# Antibody contacts on a GNAT acetyltransferase domain

The target was an acetyltransferase (GNAT) domain-containing protein from Clostridiales bacterium.

Target sequence: MLNRNQIQGYLAYDGDLSVGWCNAADIESYAGFVPDFARKNTCGKTISIVCFEIAPEYRGKGIALAFIDRVCSDAKTKGYAAVEGYAKLSDERNDFDYQGPVRLYQKAGFVEVTRENGQIVMRKTL

Starting antibody Fv, numbered sequentially along each chain: VH: QVQLQQPGAELVMPGASVKLSCKASGYTFTSHFMHWVKQRPGEGLEWIGEIRPGYGNTNDNQKFKGKATLTVDKSSSTAYMQLSSLTSEDSAVYYCAREDYDLGGQFTIEYWGQGTSVTVSS VL: DIQMTQSPSSLSASLGGKVTITCKASQDVGKFLAWYQHKPGKGPRLLIHYASNLAPGIPSRFSGSGSGRDYSFSISNLEPVDIATYYCLQDSKGDTFGAGTKLELK

Modelled complex:
Amino acid sequence: MLNRNQIQGYLAYDGDLSVGWCNAADIESYAGFVPDFARKNTCGKTISIVCFEIAPEYRGKGIALAFIDRVCSDAKTKGYAAVEGYAKLSDERNDFDYQGPVRLYQKAGFVEVTRENGQIVMRKTL
Amino acid sequence: QVQLQQPGAELVMPGASVKLSCKASGYTFTSHFMHWVKQRPGEGLEWIGEIRPGYGNTNDNQKFKGKATLTVDKSSSTAYMQLSSLTSEDSAVYYCAREDYDLGGQFTIEYWGQGTSVTVSS
Amino acid sequence: DIQMTQSPSSLSASLGGKVTITCKASQDVGKFLAWYQHKPGKGPRLLIHYASNLAPGIPSRFSGSGSGRDYSFSISNLEPVDIATYYCLQDSKGDTFGAGTKLELK
């Protein structure tokens, strides 16, 4: 059981090479990654997308959008009511925590629900 | 080399429809949003909408809801915009344009076609 | 539904001079603001993205700055090839162009 290299969330590959990761799961499985104010506004069974990590040379290829689409498709199949992301208005890169800008989620069909403390809850109803 | 090829001109009758084409080459067509932009004579640029070729979903300027319909043909790497119920207000140059997408939040339109001049006349 | 107010609508300036164009958004656009040059008979050309980043191949005499709702674009050492119309574009929530600024040389 130990050291099985099971990775939570979603992975992207170029052939055998892992080039990206998306941290997404049921909102209730997260403690500190989901803002408290976002929990007050949930609308049923919800998947949260909490961050992305894309290798620098693979950026600009639509991989983050592909992650979001896959999360939404899987969530719909599993009977979830919605998918959320916690976007930033400014898209300053952070080596430790990347959540993406509002425009990324809009391109995936998400809408703004609420905002607080520089974070914007983006939601797609399934 | 990224290229977006558009027909130079279209002359159409009022009340008709026209389907404008934009043939893409030099990149993977399904990996980038395609945008459409309108410019009337002597006026500024106006964003019409964008389409995601891999999935077909669009984000549209509400002003053009019901006027413009965006589609793609993935097999020919061609984006289309259909304009319906044409009036003189639709006489304009219409550009297709591809964004250069980066996870760093740079969803910027970078590559432009030369435009198609649509003239609606009686 | 973000409105962009671009000023001025036209400019007249001398070769070798400097001009500044502004855009004000109806709400904070988070530096998702680009600047384009448009000449008749051609597609627009990207100059600046993310408020201040030069596009590839664009000379450093072009510059952009700003944050929040207020953005500026400048051209230094004006050349005859800079005669064009200039547009800002917000791409934070949908896309909205400013009305444009027509640059003429004296």

All structures and binding effects described here were predicted by computation, not measured.

## The CDR3 loops at the Arg103–Lys107 helix

The first variant carried L:G94L (L: and H: mark the antibody's light and heavy chains; unprefixed residues are the target's). L:Gly94 had hydrogen-bonded to Gln106 through its backbone. Predicted binding was stronger, and this became the best design so far. L:Leu94 kept that bond, added a backbone bond to Arg103 and rested against Gln106. Leucine probably helped by covering more surface and stiffening a flexible loop.

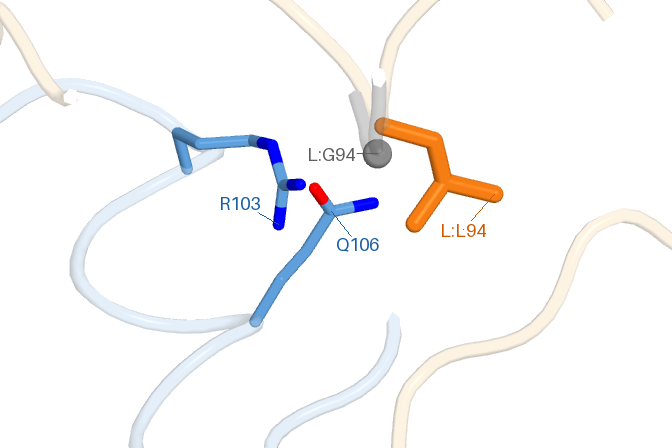
L:G94L is shown near Arg103 and Gln106, with the old side chain gray, the new one orange and target residues blue. The close-ups each come from a single predicted structure, whose polar contacts are dashed; the text follows the consensus of the predictions, so the two can differ.

H:F107L replaced a CDR-H3 ring that lay against Arg103, Leu104 and Lys107. The calculation disfavored it, and phenylalanine stayed. Leucine reached only Lys107, while H:Leu103 lost touch with Ile54 and Arg59. A side chain here likely needed to engage Arg103 as well as Lys107.

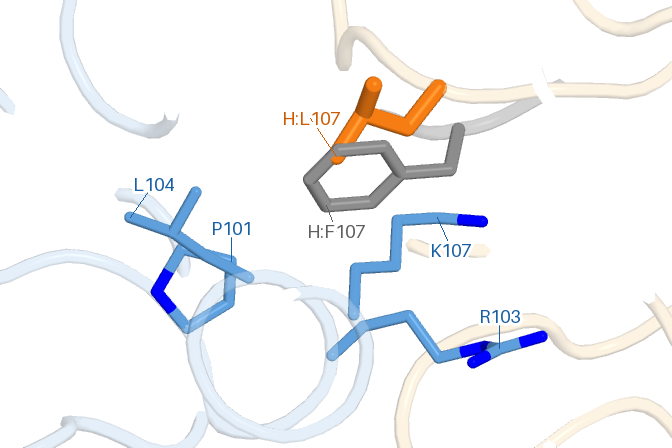
H:F107L is shown with Pro101, Arg103, Leu104 and Lys107.

## Charged positions in CDR-H2 and the light chain

H:E50F came together with L:D28S. H:Glu50 had formed salt bridges with Arg103 and Lys107, and L:Asp28 had touched Leu89. By the model, this variant was far less likely to bind, and it was dropped. No reliable bound arrangement emerged, so new contacts could not be read. Putting a bulky, uncharged ring where an acid had met two basic residues was the more plausible cause, although neither substitution was tested alone.

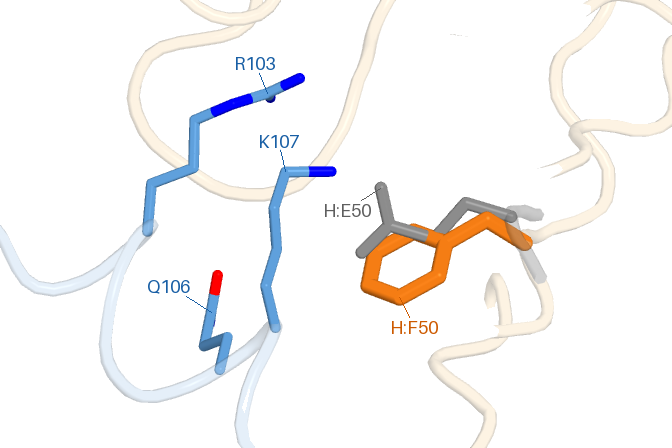
H:E50F is shown with Arg103, Gln106 and Lys107.

Another pair was H:Y55K and L:K93D. H:Tyr55 had leaned on Asp69 and hydrogen-bonded to it, while L:Lys93 had formed a salt bridge with Glu112 but sat near the positive Arg115. The pair was computed to be favorable and joined the best design so far. H:Lys55 stayed against Asp69, L:Asp93 hydrogen-bonded to Gln106, and H:Asn59 also came into contact with Gln106. Fuller engagement of Gln106 may have contributed, though credit could not be divided. The charge reversal merely exchanged one like-charged neighbor, Arg115, for another, Glu112.

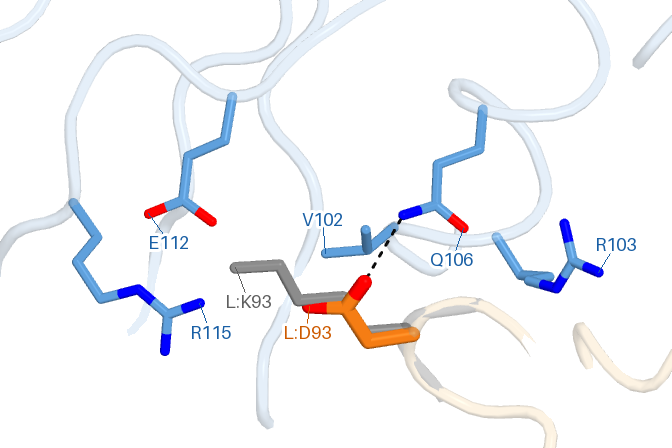
L:K93D is shown among Val102, Arg103, Gln106, Glu112 and Arg115.

## Aromatic side chains near Lys107 and Pro101

H:F107Q again removed the ring that spanned Arg103, Leu104 and Lys107. Predicted binding was about unchanged, and phenylalanine was retained. Glutamine hydrogen-bonded to both Arg103 and Lys107. Set beside the leucine result, this suggested that either an aromatic face or a polar amide could serve, provided it reached both basic residues.

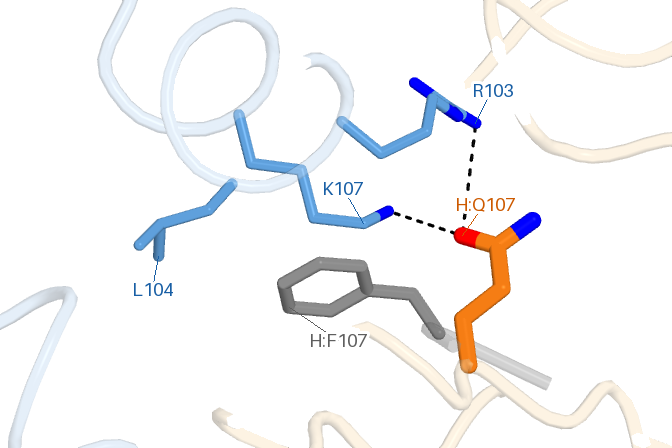
H:F107Q is shown with Arg103, Leu104 and Lys107.

H:F33L and L:F32Y altered rings that touched Lys107 and Pro101, respectively. The calculation was indifferent to the pair, which was not kept. Each new side chain met the same partner as before, so these contacts apparently tolerated some change in shape. The backbone bond from L:Leu94 to Arg103 disappeared without evident cost.

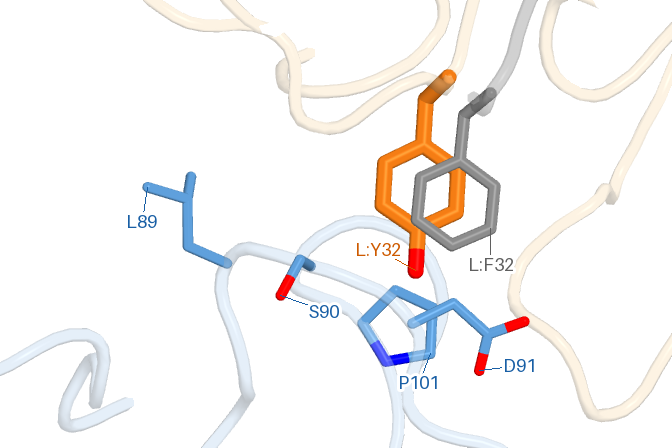
L:F32Y is shown with Leu89, Ser90, Asp91 and Pro101.

## The margins of CDR-H3 and CDR-L3

H:G105D was combined with H:Q106E. H:Gly105 had only grazed Tyr98, Pro101 and Arg103, and H:Gln106 had no lasting target contact. The variant was about as likely to bind, by the model, and was set aside. H:Asp105 formed a salt bridge with Arg93, hydrogen-bonded to the Gly60 backbone and touched Tyr98, while H:Glu106 remained unengaged. The cost of stripping water from a charged group may have offset the new bonds.

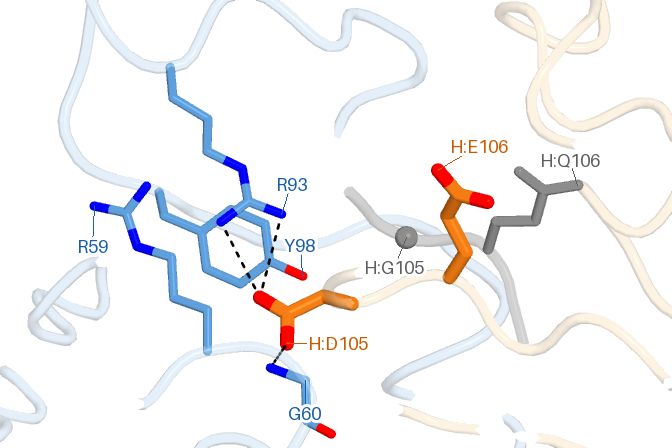
H:G105D and H:Q106E are shown with Arg59, Gly60, Arg93 and Tyr98, the old binder overlaid on the new pose.

L:S92F enlarged a residue that had just brushed Val102 and Arg103. The substitution was computed to be neutral, so serine stayed. The ring settled against Leu89 and Val102, chemically suitable hydrophobic partners, and the contacts did not explain why it brought no gain.

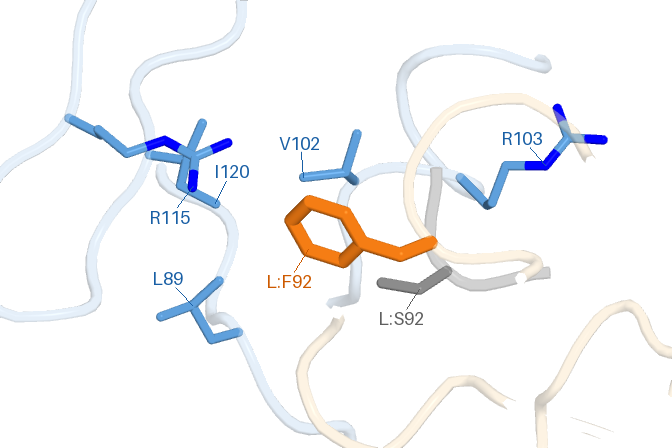
L:S92F is shown with Leu89, Val102, Arg103, Arg115 and Ile120.

L:D91A and L:L94Y were made together. L:Asp91 had lain at the fringe of Arg103, while L:Leu94 had touched Gln106 and made backbone bonds to it and Arg103. Predicted binding hardly moved, and neither substitution was adopted. L:Ala91 remained marginal, and L:Tyr94 reproduced the leucine's contacts. Position L:94 thus seemed to accept either an aliphatic or an aromatic side chain against Gln106.

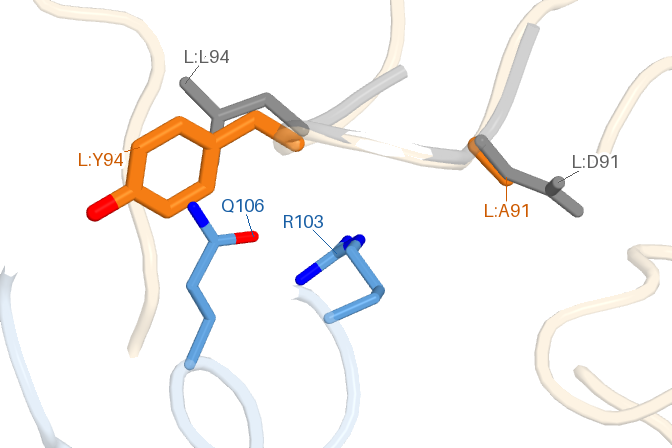
L:L94Y and L:D91A are shown with Arg103 and Gln106.

## The CDR-H3 tip and the acids around Arg103

H:L103W was paired with L:D95Y. H:Leu103 had nestled against Ile54, Arg59 and Tyr98, and L:Asp95 had formed a salt bridge with Arg103. Predicted binding was weaker, and the pair was rejected. Tryptophan only skimmed Arg59. L:Tyr95 lay against Arg103 and hydrogen-bonded to it and Lys107, but Arg103 lost its salt bridges to both L:95 and H:Glu50. Neutral hydrogen bonds may have been a poor exchange for charge pairing, though the tryptophan's bulk could also have mattered.

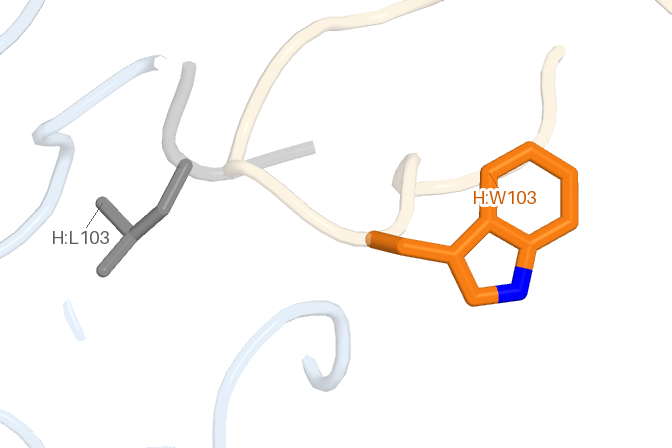
H:L103W is shown with the old binder overlaid on the new pose and no target residue near enough to draw.

H:L103P, made alone, removed the same leucine from Ile54, Arg59 and Tyr98. The calculation neither favored nor disfavored it, and leucine remained. Proline made only glancing contact with Arg59 and Gly60. The leucine's packing therefore looked dispensable, which pointed toward the lost salt bridges in the preceding variant without clearing tryptophan.

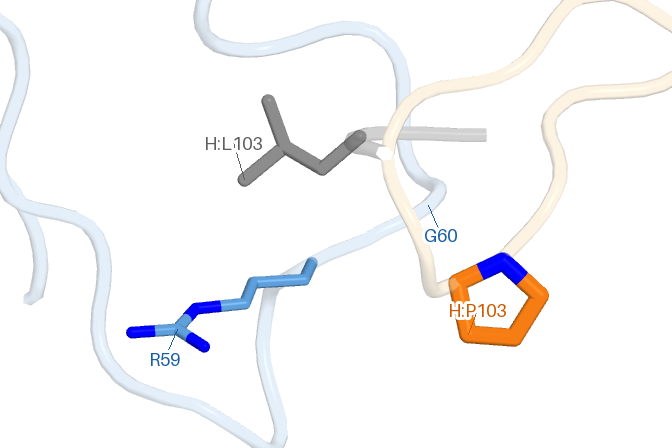
H:L103P is shown with Arg59 and Gly60, the old binder overlaid on the new pose.

## Heavy-chain contacts at Asp69, Lys107 and the Gly60 loop

H:K55Y restored the original tyrosine where lysine had touched Asp69, and H:E99D shortened an acid paired with Lys107. The model found binding about equally likely, so the best design so far stood. H:Tyr55 still touched Asp69, and H:Asp99 preserved the salt bridge. Charge seemed to matter more than length at H:99. The result also hinted that L:K93D had supplied the earlier pair's predicted gain, although H:E99D prevented a clean comparison.

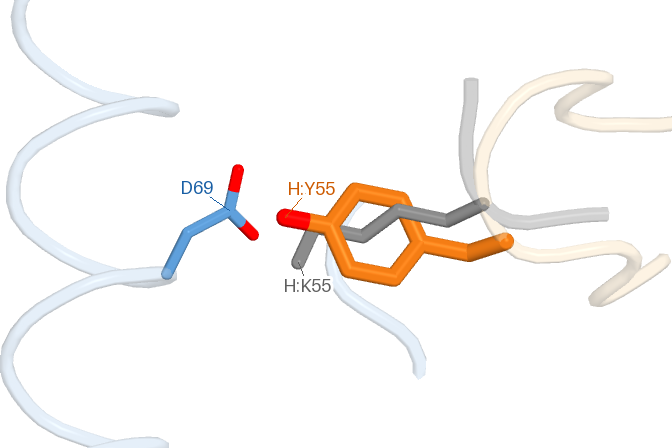
H:K55Y is shown beside Asp69.

H:Y101E and H:D102Y changed neighboring CDR-H3 residues. H:Tyr101 had stretched along Gly60, Lys61, Gly62 and Leu65, whereas H:Asp102 had scarcely reached Gly60. This variant was favored by the calculation and became the best design so far. H:Glu101 touched Gly60 and hydrogen-bonded to the Gly62 backbone, H:Tyr102 stayed peripheral, and L:Asp28 regained contact with Leu89. Glycine-rich loops expose backbone amides that suit a carboxylate, a plausible reason for the gain, but the two substitutions were never separated.

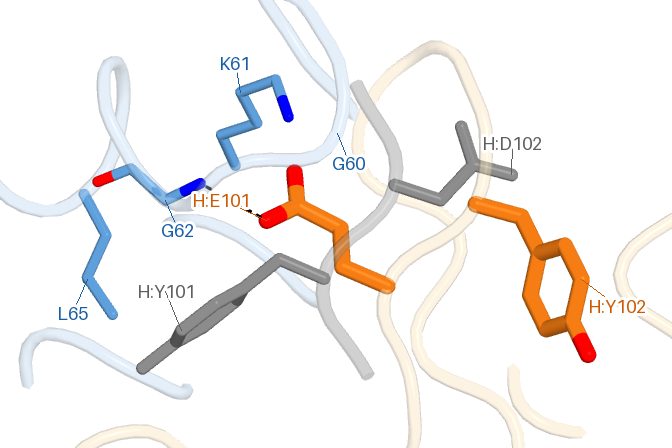
H:Y101E and H:D102Y are shown with Gly60, Lys61, Gly62 and Leu65.

H:G104F was introduced with L:D95E. H:Gly104 had made faint contact with Tyr98 and Pro101, and L:Asp95 had been paired with Arg103. Predicted binding stayed about level, and the pair was not carried forward. H:Phe104 lay among Phe52, Ile54, Ala64, Tyr98, Gly100 and Leu104, while L:Glu95 kept the salt bridge. Such extensive, largely hydrophobic contact might have been expected to help; the contacts left the flat result unexplained.

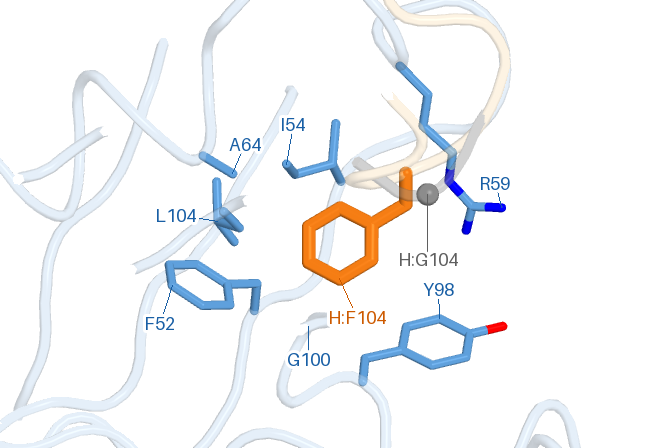
H:G104F is shown among Phe52, Ile54, Arg59, Ala64, Tyr98, Gly100 and Leu104.

## What the target wants from a binder

The best design overall carried H:Y55K, H:Y101E, H:D102Y, L:K93D and L:G94L. Its predicted binding was far stronger than that of the starting antibody, and its interface was modelled with confidence.

Final sequence: VH: QVQLQQPGAELVMPGASVKLSCKASGYTFTSHFMHWVKQRPGEGLEWIGEIRPGKGNTNDNQKFKGKATLTVDKSSSTAYMQLSSLTSEDSAVYYCAREDEYLGGQFTIEYWGQGTSVTVSS VL: DIQMTQSPSSLSASLGGKVTITCKASQDVGKFLAWYQHKPGKGPRLLIHYASNLAPGIPSRFSGSGSGRDYSFSISNLEPVDIATYYCLQDSDLDTFGAGTKLELK

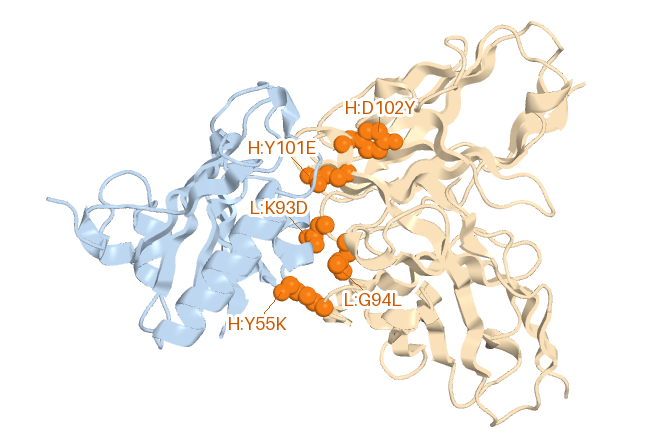
The whole final complex is shown with the target pale blue, the binder pale orange and side chains that differ from the start as orange spheres.

The predictions favored surrounding Arg103 and Lys107 with acids: H:Glu50 for both, L:95 for Arg103 and H:99 for Lys107, with aspartate or glutamate tolerated at the latter two. They also favored phenylalanine or glutamine at H:107, reaching both basic residues. Gln106 was well served by leucine or tyrosine at L:94 and a hydrogen-bonding aspartate at L:93. Toward the Gly60 loop, the calculation preferred glutamate at H:101 together with tyrosine at H:102. H:Arg52 retained its salt bridge to Asp69, though its importance went untested.

The predictions argued against leucine at H:107 and against variants that traded the acids at H:50 or L:95 for aromatic rings, each tested only alongside another substitution. Added contacts from L:92, H:104 or H:105 brought no computed advantage in the variants tried.